# Side-chain changes in a minibinder against a bacterial MEKHLA domain-containing protein

The binder covered a surface of the target, a bacterial MEKHLA domain-containing protein, where strands and an adjoining helix presented nonpolar side chains bordered by charged residues and loops. The first helix of the 64-residue binder lay against this patch, with the other two at its edges. All structures and outcomes here were computed, and none was measured.

Target sequence: MDNWKESRVQAELIFASYAKLLGKPLLELTSTDDLLEKMYFADFAILSHGTQDDPIFNFANQFALDKFELTWLDMRNLPSRYSAEAPSREERKALLDRVTQYGFIDDYQGVRISSTGKRFLIKQAVVWNLVDEEGVYRGQAAAFSQCEDL

Starting binder, the initial working design: EKNYIYYLGAIFFIFFFFGFPDDDEDYQYIADLFEEAIEYFKEVGDDKNLSIVEKNYEAFLERR

Predicted structure:
């Protein structure tokens, strides 16, 4: 089941959009590295969703799949919002103001929920907009390494 | 100057983290973001982003 290997275009979009918005690479590459492979097996979570009304994950690396207890196939069938707890109104406003101003957040904290109902807190998560080379909005990506089981 | 691509980001950020709004103030805030983005993309002739935001606004209105 190598469906993640068909995600090269999405991986490139995630990587390029991060560099453009945050001014630094999502991860370091050598001249012999394959980007998709480095992202899939990175030691931190990388995931994204698209632009459909109820967004569905369209990329999740192995770290993220393990944390959410999902397979690649399962993540393509689950709206991303089912994996999160709602923040307070004050937290929502602050986050929205920053996304509308900068196009990314680099210190997001929130409770996420795995497919089996396990709650975990992510910290210092980065969330950024995905925009292709034609300037078309393609969704959002997130990355995090700091998790605390709850 | 506002970046209306970032307005799309804010809209999808809401759905990614908050789910569909459960009160009128949050609903109207999101509707205003949609309407401002639609107006902008129509003005500048950005047909691809306009299509994305209009399709999602239609779905948003139907879920109320």
């Amino acid at each position: 089941m190598d469906n993640w290997k068909e995600s090269r275009v999405q991986a490139e979009l995630i990587f390029a959009s991060y560099a453009k918005l945050l001014g630094k690479p999502l991860l370091e590459l050598t001249s012999t590295d394959d980007l998709l492979e480095k992202m899939y097996f990175a030691d931190f979570a990388i995931l994204s969703h698209g632009t459909q009304d109820d967004p569905i994950f369209n990329f999740a690396n192995q770290f993220a799949l393990d944390k959410f207890e999902l397979t690649w196939l399962d993540m393509r069938n689950l709206p991303s919002r089912y994996s999160a707890e709602a923040p307070s109104r004050e937290e929502r406003k602050a986050l929205l103001d920053r996304v509308t101003q900068y196009g990314f957040i680099d210190d997001y904290q929130g409770v996420r929920i795995s497919s089996t109902g396990k709650r975990f807190l992510i910290k210092q998560a980065v969330v950024w907009n995905l925009v292709d080379e034609e300037g078309v909005y393609r969704g959002q990506a997130a990355a995090f390494s700091q998790c605390e089981d709850l | 100057e506002k970046n209306y691509i970032y307005y799309l980001g804010a809209i999808f950020f809401i759905f990614f983290f908050f789910g569909f709004p459960d009160d009128d103030e949050d609903y109207q805030y999101i509707a205003d973001l949609f309407e401002e983005a639609i107006e902008y993309f129509k003005e500048v002739g950005d047909d691809k982003n306009l299509s994305i935001v209009e399709k999602n606004y239609e779905a948003f209105l139907e879920r109320r």

## Glutamine in place of Asp26, valine in place of Tyr29

Binder Asp26 formed salt bridges with target Arg89 and Arg92, and Tyr29 rested against target Leu96. For predicted binding, the changes were inconsequential, and neither was kept. Gln26 still met target Arg92 and Val29 grazed target Leu96, suggesting that these salt bridges were dispensable.

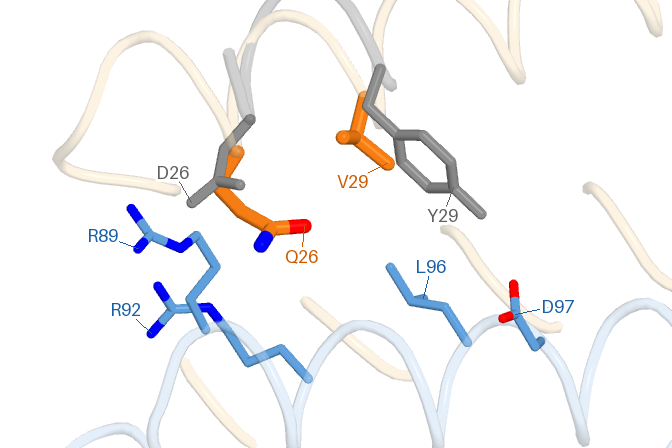
Glutamine and valine (orange) in place of Asp26 and Tyr29 (gray), with target Arg89, Arg92 and Leu96 (blue). Here and below, any dashes link polar atoms that lie close in one sampled model; the discussion ignores those that don't recur across predictions.

## Methionine in place of Phe15, arginine in place of Lys48

Binder Phe15 touched target Pro55, while Lys48 met target Glu134 and Val136. This variant was predicted to bind about as strongly as the working design, which stood. Arg48 preserved the salt bridge to target Glu134, and Met15 only brushed target Arg81, apparently at little cost.

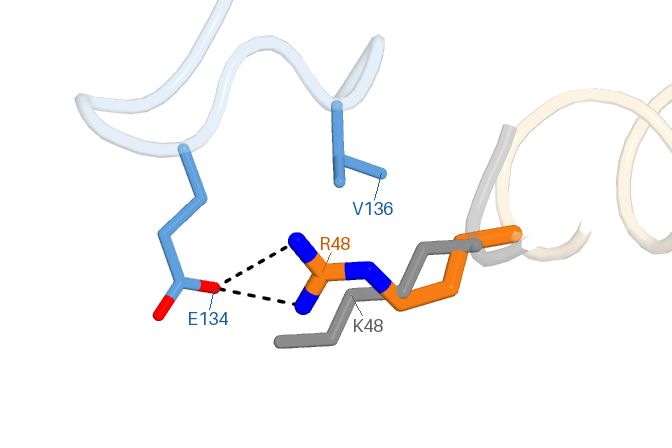
Arginine in place of Lys48, with target Glu134 and Val136.

## Methionine in place of Phe13, isoleucine in place of Asn49

Binder Phe13 sat among target Leu95, Val99, Tyr108 and Val127, and Asn49 hydrogen-bonded to the target backbone at Gly135 and Tyr137. Upon these changes, the complex was predicted to form far less readily, and both were dropped. No reliable pose emerged. Isoleucine cannot make asparagine's side-chain hydrogen bonds, but neither change was isolated.

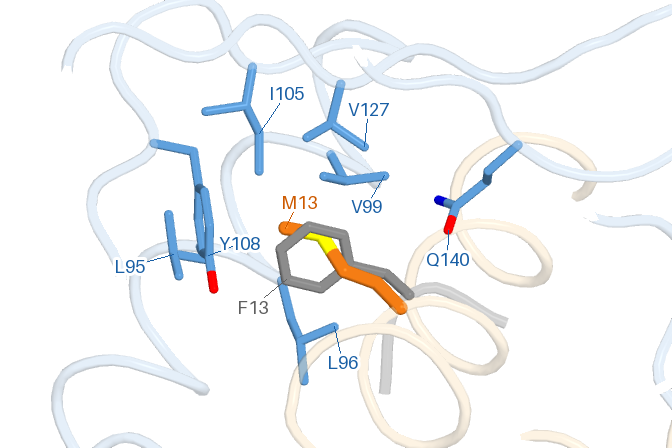
Methionine in place of Phe13, with target Leu95, Val99, Tyr108 and Val127.

## Threonine in place of Phe13, glutamine in place of Asp26

Binder Phe13 occupied that nonpolar pocket, and Asp26 paired with target Arg89 and Arg92. Predicted binding was steady, and the working design stood. Thr13 hydrogen-bonded to target Gln140 through both side chain and backbone, perhaps offsetting the lost ring, while Gln26 made only glancing contacts.

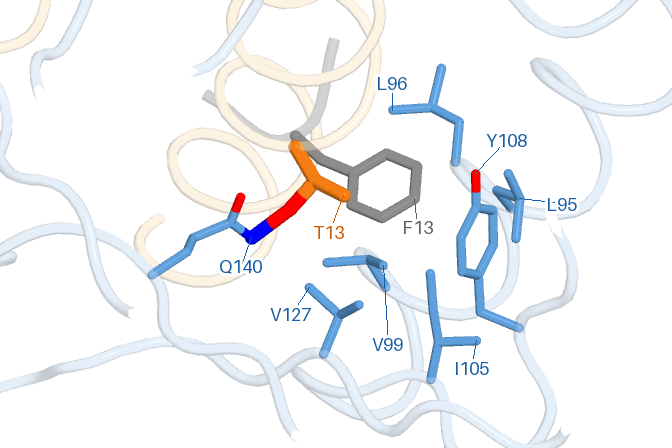
Threonine in place of Phe13, with target Val99, Tyr108 and Gln140.

## Methionine in place of Leu8, arginine in place of Lys48

Binder Leu8 leaned on target Tyr137, and Lys48 paired with target Glu134. For modelled binding, the changes were inconsequential and were not retained. Both contacts survived, probably because each replacement conserved the original chemistry.

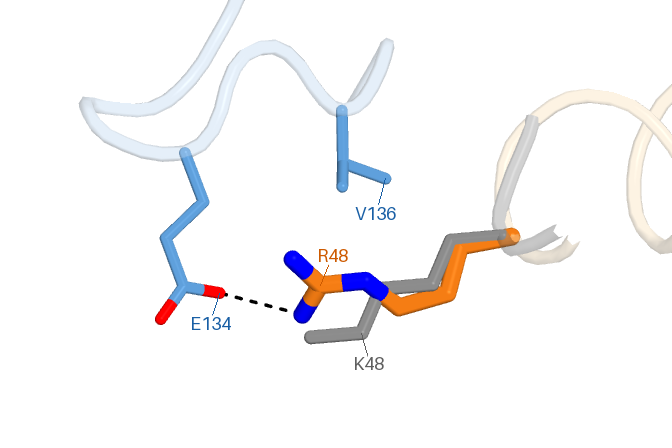
Arginine in place of Lys48, beside target Glu134 and Val136.

## Serine in place of Ala10

Binder Ala10, in the first helix, touched target Val99. This variant was expected to bind about as strongly as the working design and was set aside. Ser10 hydrogen-bonded to the target backbone at Leu96 and Thr100, possibly just repaying the cost of removing its hydroxyl from water.

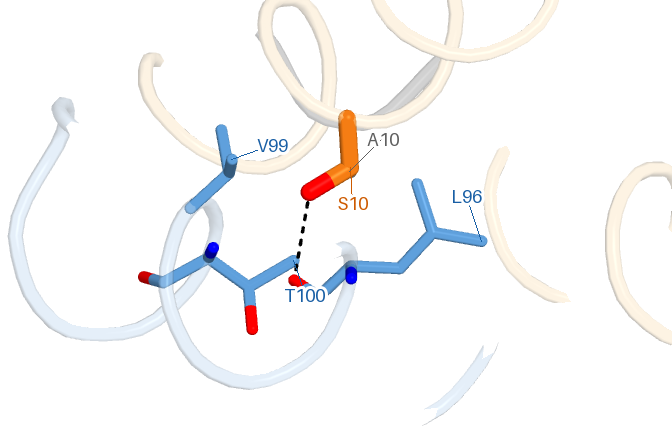
Serine in place of Ala10, with target Leu96, Val99 and Thr100.

## Asparagine in place of Tyr6, aspartate in place of Ser51

Binder Tyr6 lay against target Leu21 and Thr100 through Gly103, whereas Ser51 had no stable contact. Upon these changes, the complex was predicted to form more readily, and both entered the working design. Asn6 hydrogen-bonded to target Asn129 and the backbone of target Thr100, while Asp51 remained unengaged. The compact amide may have suited this polar edge, although its contribution was not isolated.

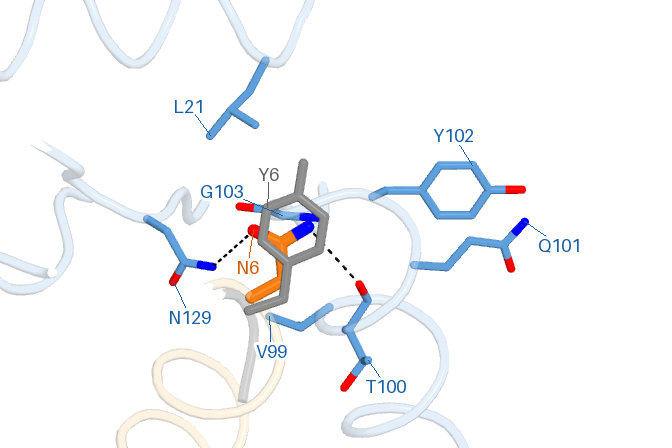
Asparagine in place of Tyr6, with target Thr100, Tyr102 and Asn129.

## Tyrosine in place of Phe12, aspartate in place of Arg63

Binder Phe12 contacted target Thr51 and Tyr137, and Arg63 grazed target Asp53. Predicted binding was lower, and the pair was discarded. Tyr12 added hydrogen bonds to the target backbone at Thr51 and Gln52, while Asp63 had no lasting partner. Burying a hydroxyl, or bringing negative charge toward target Asp53, may have outweighed those bonds.

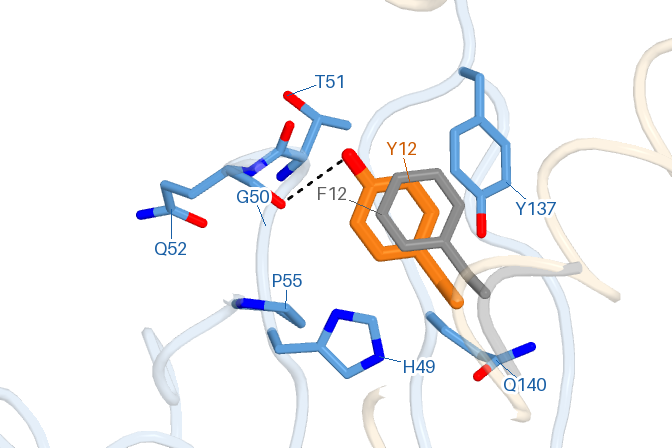
Tyrosine in place of Phe12, with target Thr51, Gln52 and Tyr137.

## Valine in place of Tyr7

Binder Tyr7 rested on target Thr100. For predicted binding, the change was beneficial, and it was carried forward. Val7 scarcely reached that threonine, but binder Phe13 gained contact with target Leu96. The smaller side chain may have let the first helix settle better.

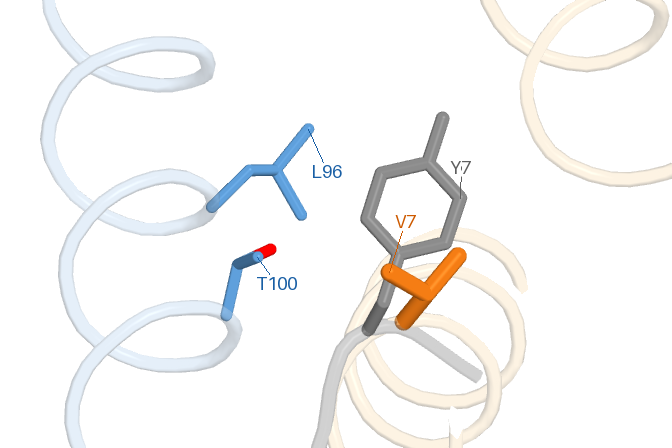
Valine in place of Tyr7, with target Leu96 and Thr100.

## Arginine in place of Lys55

Binder Lys55, in the third helix, had no persistent target contact. The variant was predicted to bind about as strongly as the working design and was not kept. Arg55 also found no partner, which probably explained the indifference.

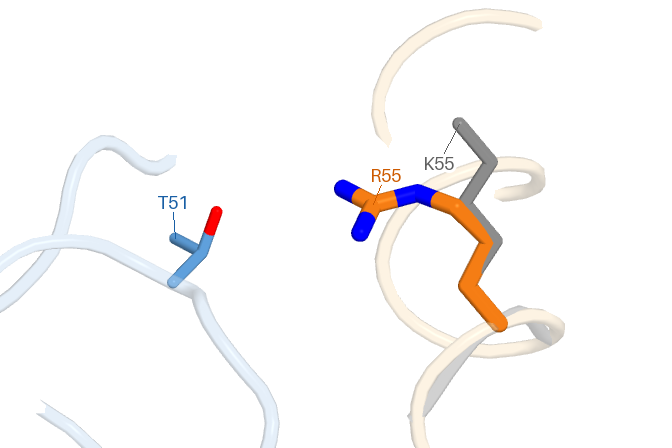
Arginine in place of Lys55, with target Thr51.

## Methionine in place of Phe18, phenylalanine in place of Asn49

Binder Phe18 nestled against target Pro87, Arg92, Leu95 and Leu96, while Asn49 bonded to the target backbone. Upon these changes, the complex was expected to form far less readily, and both were rejected. The binder could not be placed with confidence. A second large loss accompanying a nonpolar residue at binder position 49 implicated the asparagine's hydrogen bonds, without proving their role.

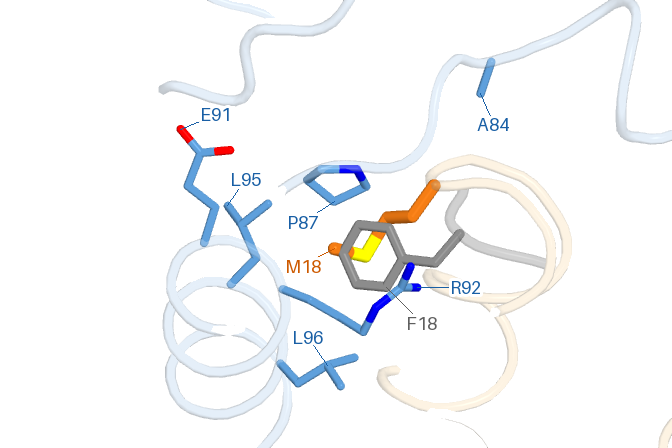
Methionine in place of Phe18, with target Pro87, Arg92 and Leu96.

## Tyrosine in place of Ile5, serine in place of Phe16

Binder Ile5 skimmed the target around Val131 and Tyr137, and Phe16 pressed against target His49, Phe57 and Ser80. Computed binding was far lower, and neither change was kept. Tyr5 hydrogen-bonded to the backbone of target Gly135, and Ser16 to target His49, Ser80 and Arg81. These bonds apparently could not replace aromatic packing, though Tyr5 may also have contributed to the loss.

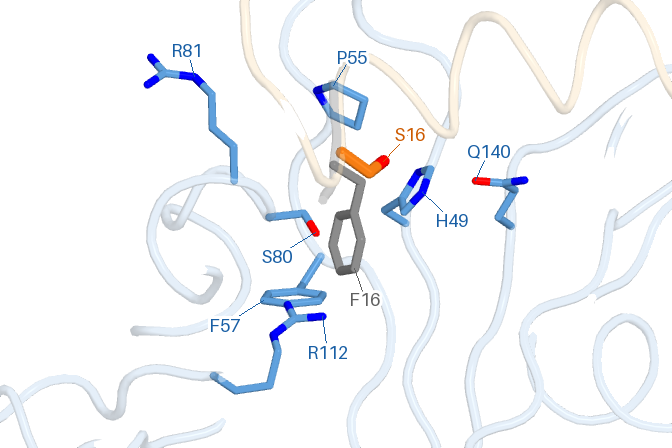
Serine in place of Phe16, with target His49, Phe57, Ser80 and Arg81.

## Glycine in place of Phe16

Binder Phe16 filled the space beside target His49, Phe57 and Ser80. For predicted binding, the change was harmful, and phenylalanine stayed. Gly16 merely brushed target Pro55. Glycine probably left the site empty and may also have loosened the helix.

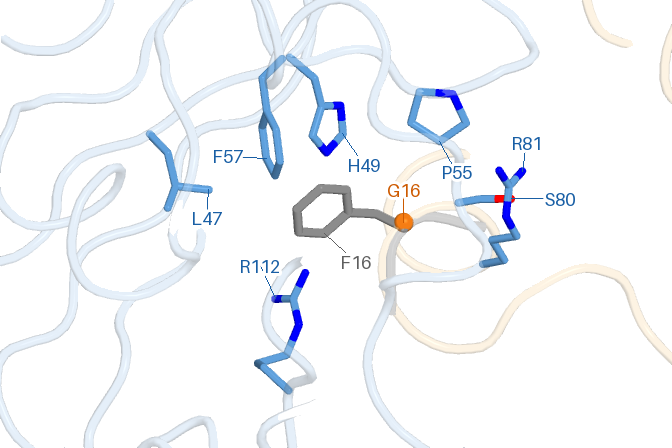
Glycine in place of Phe16, with target His49, Pro55 and Phe57.

## Alanine in place of Gly9, methionine in place of Phe12

The backbone of binder Gly9 hydrogen-bonded to target Gln140, and Phe12 touched target His49, Thr51, Pro55 and Tyr137. This variant was predicted to bind more weakly than the working design and was dropped. Ala9 kept the bond and met target Asn129 and Tyr137, while Met12 lost target His49 and Thr51. Either crowding by the methyl group or loss of the ring could have been responsible.

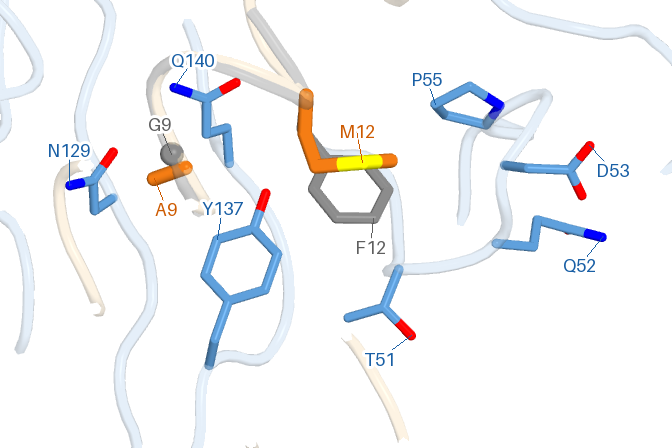
Alanine and methionine in place of Gly9 and Phe12, with target Thr51, Tyr137 and Gln140.

## Asparagine in place of Phe18, alanine in place of Ile52

Binder Phe18 lay between target Pro87 and the adjoining helix, and Ile52 touched target Thr51. Upon these changes, the modelled complex formed less readily, and the working design stood. Asn18 instead met target Arg81 and Ala84, and Ala52 lost contact. Reduced nonpolar packing at either site was a plausible cause.

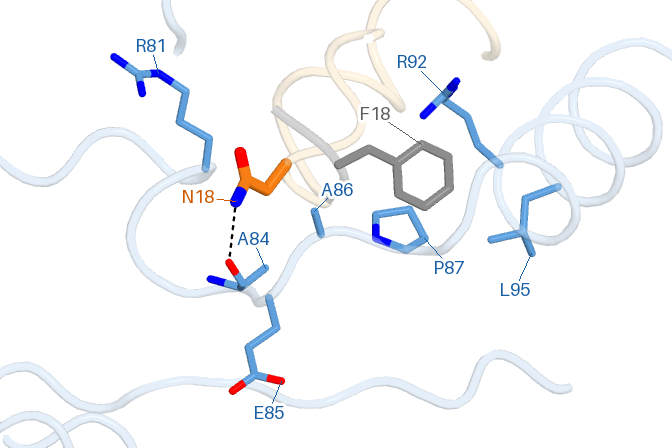
Asparagine in place of Phe18, with target Arg81, Ala84 and Pro87.

## Arginine in place of Phe16, phenylalanine in place of Arg63

Binder Phe16 adjoined target His49, Phe57 and Ser80, while Arg63 hardly reached target Asp53. Expected binding was lower, and both changes were discarded. Arg16 retained target His49 and made a backbone hydrogen bond to target Arg112, while Phe63 had no stable contact. A flexible, charged side chain probably suited this aromatic site poorly, although the changes were not separated.

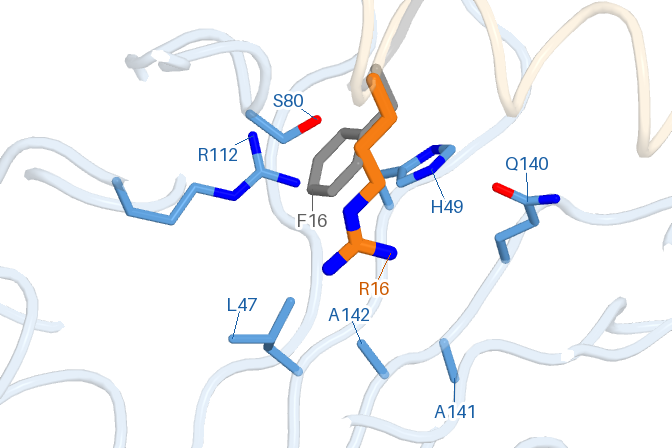
Arginine in place of Phe16, with target His49, Ser80 and Arg112.

## Tyrosine in place of Ile14, histidine in place of Phe20

Binder Ile14 touched target Leu96, and Phe20, in a loop, had no regular partner. For predicted binding, the changes were beneficial, and both joined the working design. Tyr14 kept the leucine contact and His20 stayed unengaged, while binder Ala10, Phe15 and Tyr29 gained target Leu96, Pro55 and Lys93, respectively. This suggested a subtle repositioning, attributable to neither change alone.

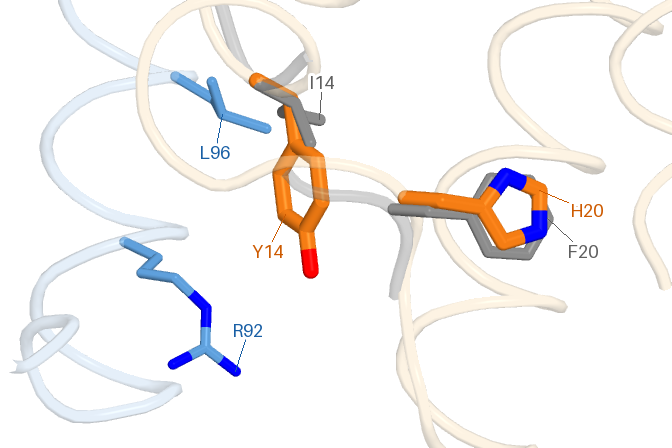
Tyrosine and histidine in place of Ile14 and Phe20, with target Arg92 and Leu96.

## Tryptophan in place of Ile52

Binder Ile52 rested on target Thr51. The variant was predicted to bind more weakly than the working design and was not kept. Trp52 additionally reached target Tyr137, but binder Phe12 lost target His49, and binder Asn56 lost its hydrogen bond to target Asp53. The bulky ring probably displaced its neighbors.

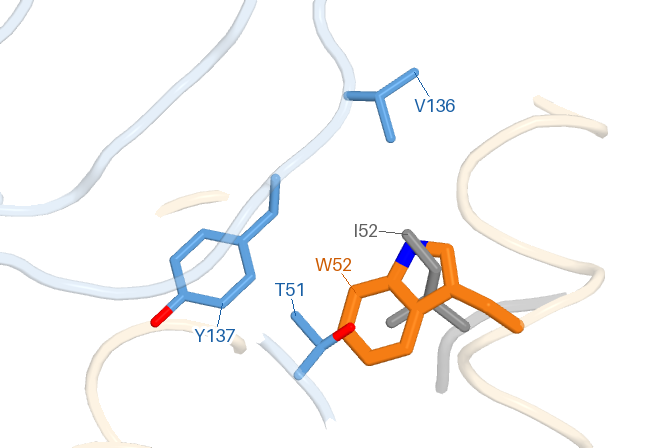
Tryptophan in place of Ile52, with target Thr51, Val136 and Tyr137.

## Glycine in place of Phe17, isoleucine in place of Glu25

Binder Phe17 contacted target Tyr108, Arg112 and Val127, and Glu25 formed salt bridges with target Arg89 and Lys93. Upon these changes, the complex was predicted to form less readily, and both were dropped. Each new residue only grazed the target, so lost packing, lost charge pairing or both may have mattered.

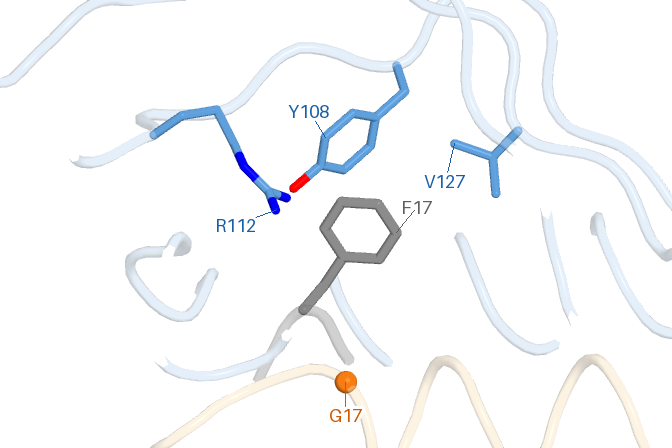
Glycine in place of Phe17, with target Tyr108, Arg112 and Val127.

## The resulting design and the target's preferences

The best design carried Asn6, Val7, Tyr14, His20 and Asp51. It was predicted to bind far better than the starting binder, with a confidently modelled interface.

Final sequence: EKNYINVLGAIFFYFFFFGHPDDDEDYQYIADLFEEAIEYFKEVGDDKNLDIVEKNYEAFLERR

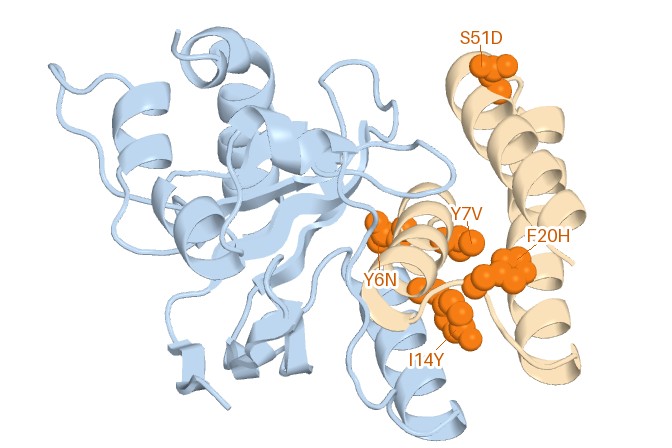
The final complex, with the target pale blue, the binder pale orange and the changed side chains as orange spheres.

The predictions favored a nonpolar face on the binder's first helix, with phenylalanine at 16 and, on evidence from paired changes, at 12, 17 and 18. Position 13 also tolerated a hydrogen-bonding threonine. Valine was preferred to tyrosine at 7, while asparagine at 6, glycine at 9 and tyrosine at 14 had support only from paired changes.

At the edges, the predictions favored binder Asn49 for bonding to the target backbone and a medium-sized nonpolar residue at 52. Acidic binder residues complemented the target's basic helix, although Asp26 appeared dispensable, and either lysine or arginine served at binder position 48. The predictions argued against small or charged replacements at 16, nonpolar residues at 49 and tryptophan at 52, and extra hydrogen bonds did not reliably compensate for lost aromatic packing.